# Editing a minibinder against a bacterial DUF4365 domain-containing protein

The target is a bacterial DUF4365 domain-containing protein.

Target sequence: MAVQLPQRPRAHELEVQSENFFWQNLPAGWICDKPQHDYGVDLRLGLTTDGQITGQQLVVQLKASEIANAADYVVVRLEVTTLALLRQMLEVAILVKYIAAEREAYWLLLKDFTAEPMGGQRTVSVRIPKVNRLSANPWPFIGQHVQAVHFRKLNANRPGHPQQ

Starting minibinder: MKIENNTVEILTDEDDLSIEALAAAEDAVLENDDWQIKKDGPDAVTVIITDDDGEVYAYRADLFEKYDEEKGYRRLIRIKITRIPQ

Every structure and binding outcome here comes from computation rather than experiment.

## Asp13Asn, Leu30Gln and Ile37Met

The modeled complex suggests that Asp13Asn, Leu30Gln and Ile37Met together tighten binding relative to the starting design.

In the binder's first helix, Leu30 rests against target Ala11 and Leu14. Gln30 keeps the Ala11 contact and adds a hydrogen bond to the target's Ala64 backbone, which a leucine side chain cannot make. In the second helix, Met37 reaches target Gln4, where isoleucine had no steady partner. Loop position 13 makes no lasting contact either way. The credit cannot be divided, and all three edits pass into the new incumbent.

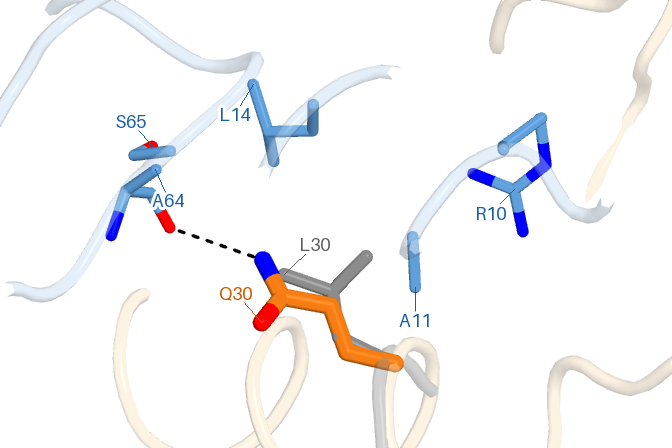
Leu30Gln near target Ala11, Leu14 and Ala64, with the old side chain in gray, the new one in orange and target residues in blue. Only one of the repeated predictions is pictured each time, with dashes for its possible hydrogen bonds; the text follows the consensus of the predictions, so the two can differ.

## Leu11Lys and Glu26Asp

For binding to the target, pairing Leu11Lys with Glu26Asp is predicted to be beneficial.

Leu11, in the binder's first strand, has no steady contact, whereas Lys11 lies against target Met118 and Gly120. In the first helix, Asp26 keeps the hydrogen bond to target Ser65. It gives up glutamate's other contacts but no longer sits close to target Glu66, plausibly easing repulsion.

The pose also shifts. Binder Glu14 gains a salt bridge with target Arg127, Glu20 bonds to Ser125, and Gln36 bonds to the Arg10 backbone, while some packing on Val75 and Arg77 is lost. Both edits carry forward.

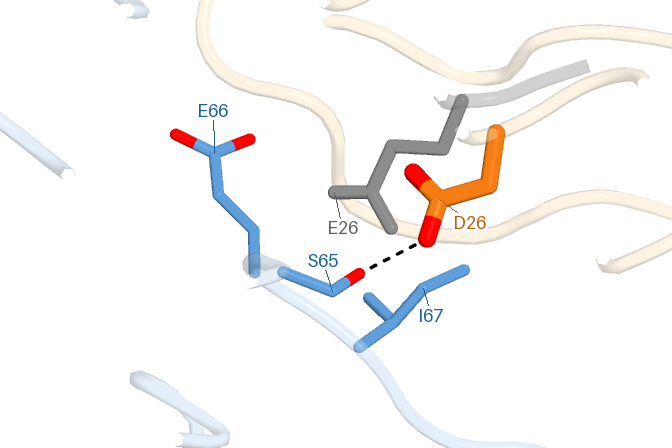
Glu26Asp beside target Ser65, Glu66 and Ile67.

## Gln36Tyr and Leu76Lys

In the Gln36Tyr and Leu76Lys candidate, predicted recognition of the target is about equal to the incumbent's.

Gln36, in the binder's second helix, hydrogen bonds to the backbone of target Arg10 and Ala11, while tyrosine finds no stable partner. Leu76, in the fourth strand, packs against target Glu66 and Ile67, but lysine only grazes Glu66. These losses cost surprisingly little, suggesting that neither contact is essential. The incumbent stays.

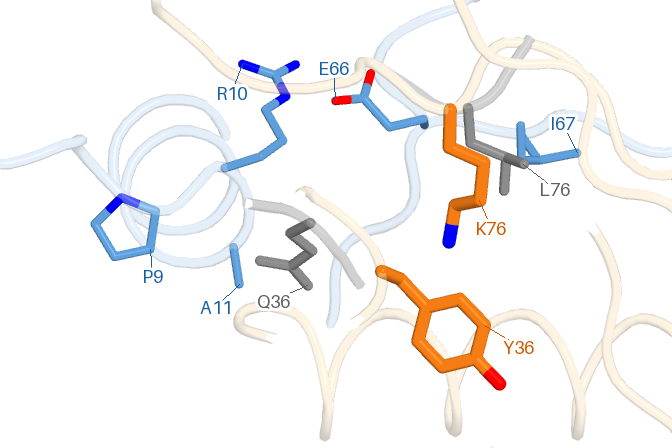
Gln36Tyr and Leu76Lys with target Arg10, Ala11, Glu66 and Ile67.

## Glu65Lys, Gly72Lys and Arg74Met

Built from the incumbent, the candidate with Glu65Lys, Gly72Lys and Arg74Met is expected to bind about as well as its parent.

These binder strand positions are peripheral. Before and after, position 65 has no steady contact, while 72 and 74 only brush target Gln7 and Arg10, respectively. That probably explains why even a charge reversal is tolerated. None of the edits is kept.

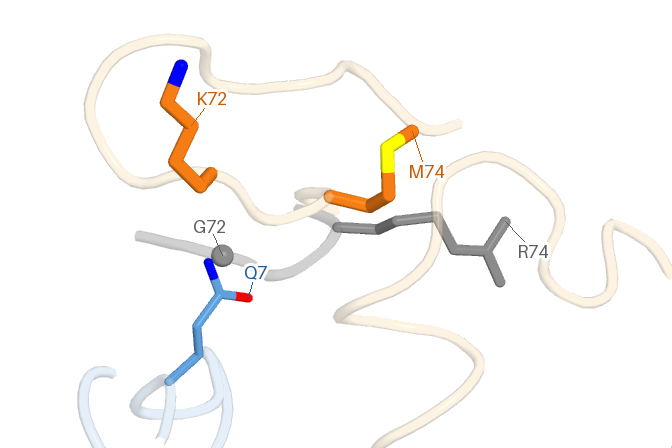
Gly72Lys and Arg74Met near target Gln7.

## Glu20Ser

The modeled complex suggests that Glu20Ser greatly loosens binding compared with the incumbent.

From the binder's first helix, Glu20 hydrogen bonds to target Ser125. Serine can form hydrogen bonds too, but appears too short to make this one. Binder Glu14 takes up bonding to Ser125 and loses its salt bridge with Arg127. This lone edit argues for a long, acidic side chain at position 20, and glutamate stays.

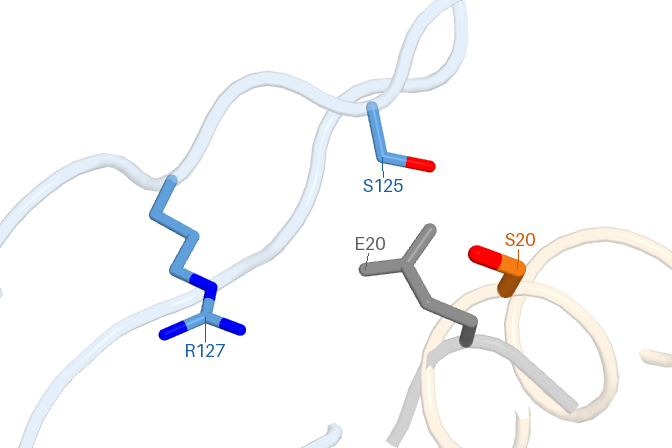
Glu20Ser beside target Ser125 and Arg127.

## Gln36Glu and Arg75Glu

For predicted binding, the combination of Gln36Glu and Arg75Glu is detrimental.

Lacking glutamine's hydrogen-bond donor, binder Glu36 loses the bonds to the backbone of target Arg10 and Ala11. Position 75, in the fourth strand, skims target Arg10 with either side chain. Since the Tyr36 candidate shed the same bonds without a net penalty, the added negative charge may matter more, though neither edit is isolated. Both are dropped.

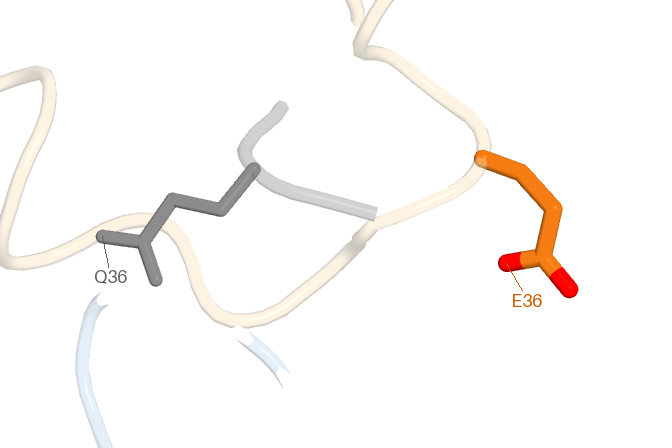
Gln36Glu, with the old binder laid onto the new pose and no target residue close enough to draw.

## Asn13Asp, Glu20Asp and Asp26Ser

With Asn13Asp, Glu20Asp and Asp26Ser, predicted recognition is far poorer than in the incumbent.

The candidate has no reliable docking pose, so only the old contacts can guide us. Binder Asn13 lightly touches target Glu116 and Met118, while Glu20 and Asp26 bond to Ser125 and Ser65. Shortening position 20 may hurt as it did with serine, but any of the edits could contribute. The incumbent stands.

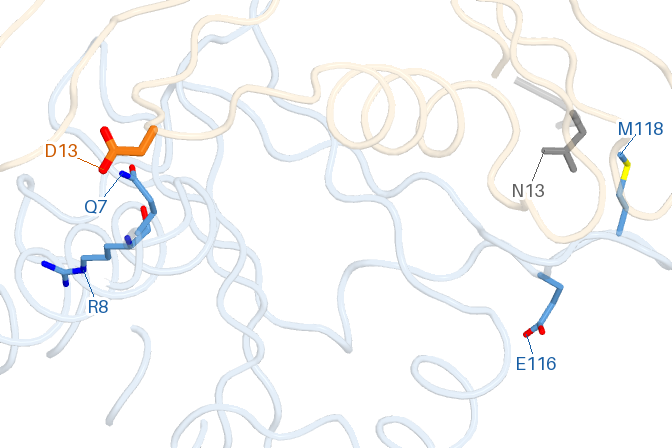
Asn13Asp laid onto the incumbent's pose, near target Gln7, Arg8, Glu116 and Met118.

## Met37Ile

The Met37Ile candidate, made from the incumbent, is predicted to be much the weaker binder.

In the incumbent, Met37 nestles against target Gln7 and Pro9. Isoleucine is shorter and branches near the backbone, so it may not reach them, and no convincing pose emerges. The starting design does dock with Ile37, so this strong preference may depend on the other edits and the shifted pose. Methionine stays.

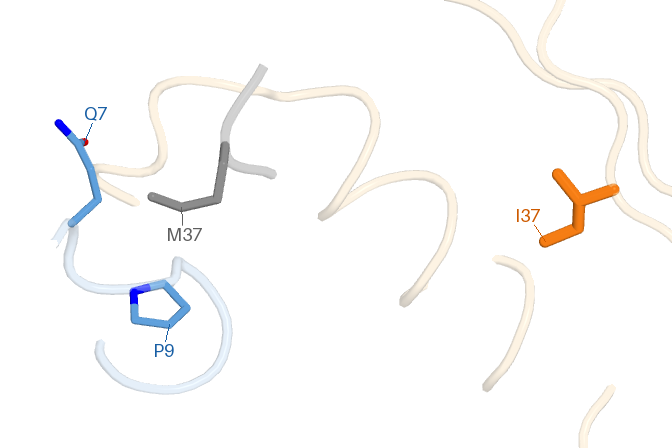
Met37Ile laid onto the incumbent's pose, beside target Gln7 and Pro9.

## Asp26Glu, Met37Ile and Arg75Tyr

Modeling suggests that Asp26Glu, Met37Ile and Arg75Tyr together loosen binding sharply.

The edits alter the binder's hydrogen-bond partner for target Ser65, its packing on Gln7 and Pro9, and a glancing contact with Arg10 and Glu66. The resulting pose is uncertain. Met37Ile has that effect by itself, so we learn little about the other two edits. All are discarded.

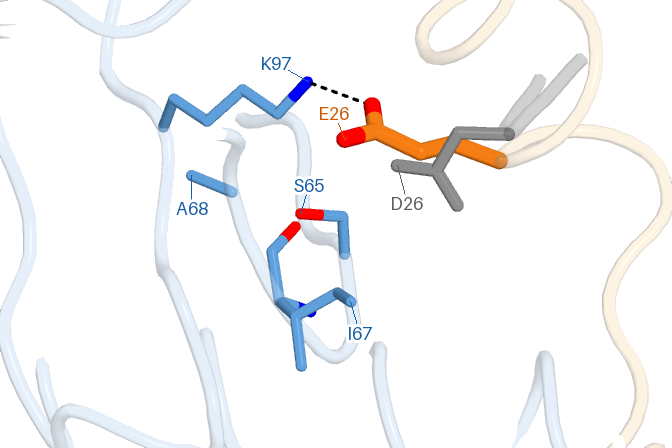
Asp26Glu with target Ser65, Ile67, Ala68 and Lys97.

## Ile10Lys and Leu76Gln

Together, Ile10Lys and Leu76Gln are predicted to be highly detrimental to binding.

Binder Ile10, in the first strand, just reaches target Arg77, and Leu76 packs on Glu66 and Ile67. The candidate cannot be placed with confidence. Lys10 might repel Arg77 or disturb the binder's fold, and the earlier tolerance of Lys76 makes position 10 the likelier suspect, without proving it. Neither edit is kept.

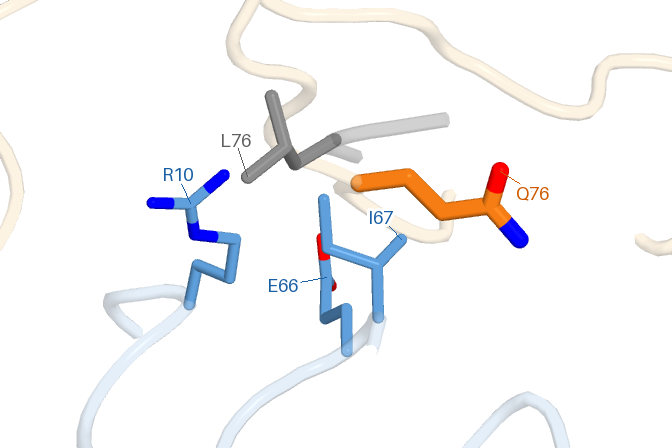
Leu76Gln laid onto the incumbent's pose, near target Arg10, Glu66 and Ile67.

## Asp26Pro

In the Asp26Pro candidate, computed recognition of the target falls far below the incumbent's.

Proline cannot reproduce binder Asp26's side-chain hydrogen bond to target Ser65. It also lacks the backbone NH that a helix relies on, so it may distort the first helix. With no trustworthy pose, the two effects cannot be separated. Aspartate remains.

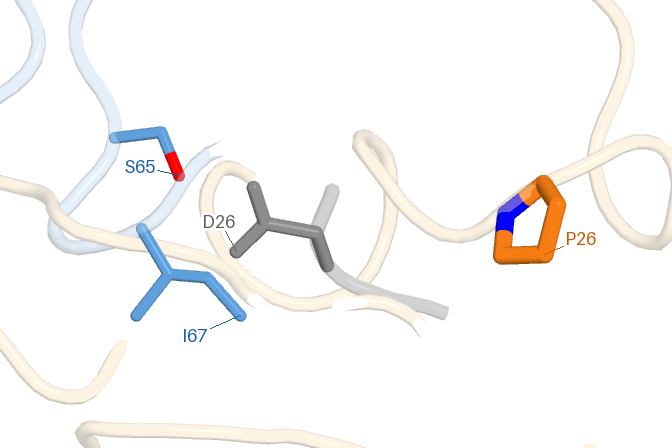
Asp26Pro laid onto the incumbent's pose, beside target Ser65 and Ile67.

## Lys11Asp, Glu14Lys and Asp27Ala

Adding Lys11Asp, Glu14Lys and Asp27Ala to the incumbent gives a candidate expected to bind far more weakly.

Binder Glu14, in a loop, and Asp27, in the first helix, form salt bridges with target Arg127 and Arg77. Lys14 would face a like charge, Ala27 has no charge to offer, and Asp11 shortens the side chain lying on Met118 and Gly120. No dependable pose results, and the blame cannot be assigned. The incumbent is unchanged.

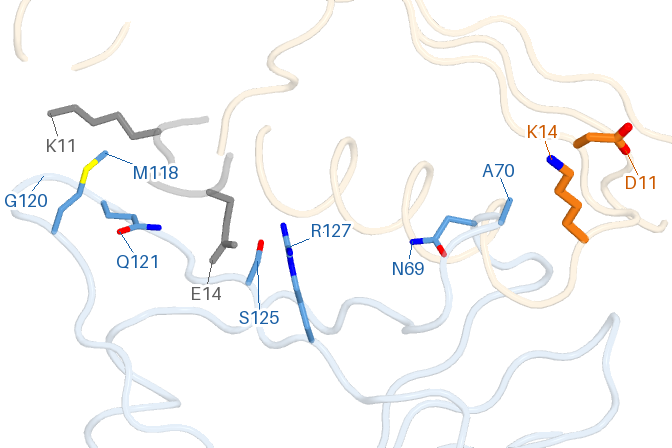
Lys11Asp and Glu14Lys laid onto the incumbent's pose, near target Met118, Gly120, Ser125 and Arg127.

## Gln30Trp and Ile77Trp

The modeled complex suggests that Gln30Trp with Ile77Trp substantially loosens binding.

Binder Trp30 spreads across target Arg10, Ala11, Leu14 and Glu66 but loses glutamine's bond to the Ala64 backbone. Position 77, in the fourth strand, hardly touches target Ile67 either way. Binder Asp27 also loses its salt bridge with target Arg77, which pairs with Glu20 instead. The added bulk seems to unsettle polar contacts that extra packing cannot replace. Both edits are left behind.

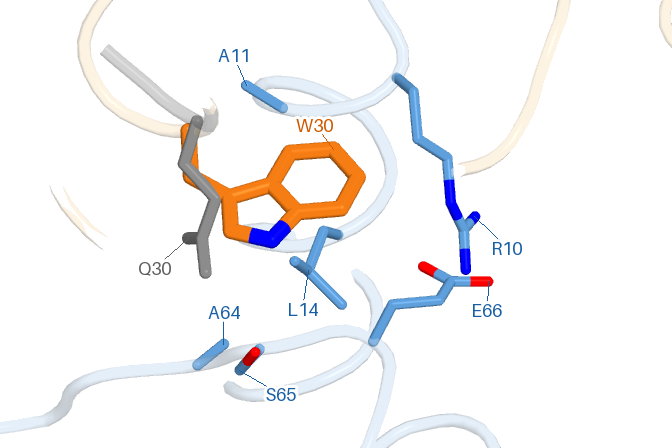
Gln30Trp among target Arg10, Ala11, Leu14, Ala64 and Glu66.

## Asp16Tyr

For binding to the target, Asp16Tyr is predicted to be strongly detrimental.

This binder loop residue only skirts target Tyr73 and Arg127, yet the candidate has no credible pose. The contacts do not explain so large an effect. Tyrosine may crowd the site, or aspartate may help shape the loop leading into the first helix. Asp16 is retained.

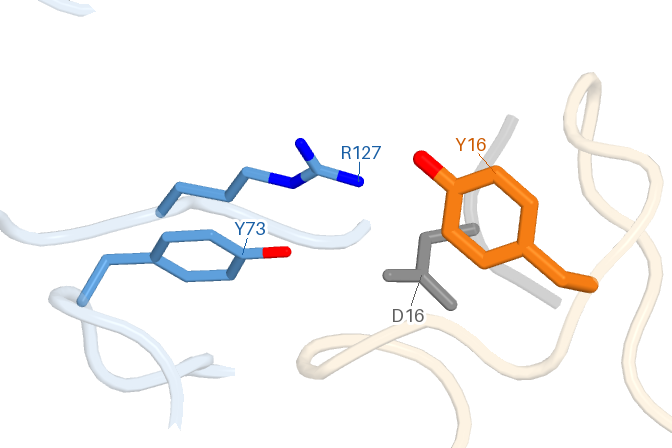
Asp16Tyr laid onto the incumbent's pose, near target Tyr73 and Arg127.

## Lys11Met

With Lys11Met, predicted recognition of the target is much poorer than in the incumbent.

Binder Lys11 packs on target Met118 and Gly120, and methionine is similarly long and flexible. Even so, the candidate's placement is unreliable. Lysine's charged tip may matter, although no salt bridge appears to account for it. Lysine stays.

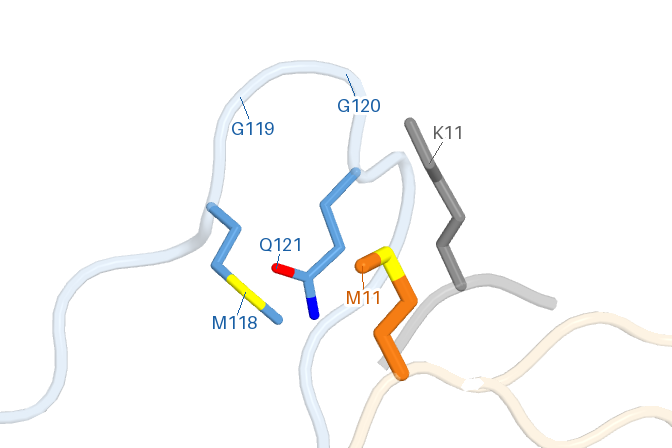
Lys11Met beside the target loop from Met118 to Gln121.

## Glu14Gln

Built from the incumbent, the Glu14Gln candidate is predicted to be the stronger binder.

Binder Gln14 gives up the salt bridge with target Arg127 but packs against that arginine and hydrogen bonds to the Ser125 backbone. Neighboring binder Asp15 gains a backbone hydrogen bond to Arg127, while Lys11 loses its packing on Met118. The neutral amide, which both donates and accepts hydrogen bonds, apparently seats this loop better along the target strand. The edit is kept.

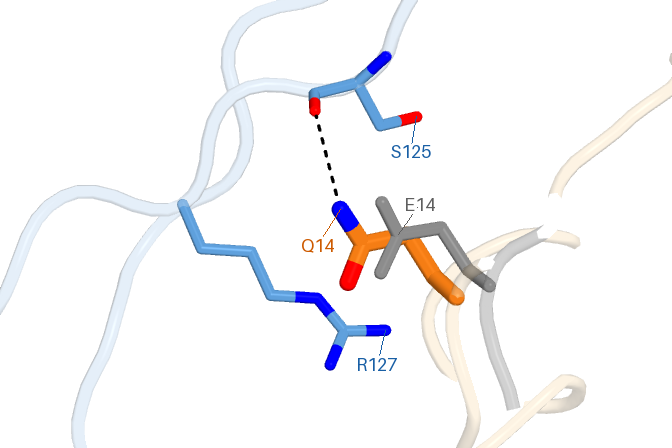
Glu14Gln beside target Ser125 and Arg127.

## What the target wants

The best design carries Leu11Lys, Asp13Asn, Glu14Gln, Glu26Asp, Leu30Gln and Ile37Met. It is predicted to bind far better than the starting design, with a confidently modeled interface.

Final sequence: MKIENNTVEIKTNQDDLSIEALAAADDAVQENDDWQMKKDGPDAVTVIITDDDGEVYAYRADLFEKYDEEKGYRRLIRIKITRIPQ

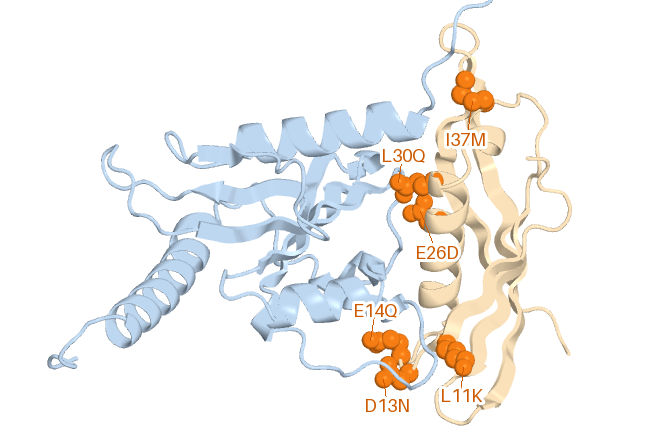
The final complex, with the target in pale blue, the binder in pale orange and side chains that differ from the start as orange spheres.

The predictions favor a first helix with well-placed polar side chains: long, acidic Glu20 for target Ser125 and Arg127, Asp26 for Ser65, Asp27 for Arg77, and Gln30 for the Ala64 backbone. Between them, binder Ala23 packs on target Val75 and Arg77.

Ahead of that helix, they favor lysine at binder position 11, neutral glutamine at 14 and aspartate at 16, with Asp15 supplying a salt bridge to target Arg127. In the second helix, they favor long, unbranched Met37 against target Gln7 and Pro9. Single edits support the choices at 11, 14, 16, 20, 26 and 37, while the others rest on grouped edits or contacts alone.

The modeled results argue against shortening binder position 20, or placing proline at 26, isoleucine at 37, methionine at 11 or tyrosine at 16. They also disfavor paired tryptophans at 30 and 77, paired glutamates at 36 and 75, and Lys10 with Gln76. Peripheral positions 65, 72 and 74 look the most forgiving.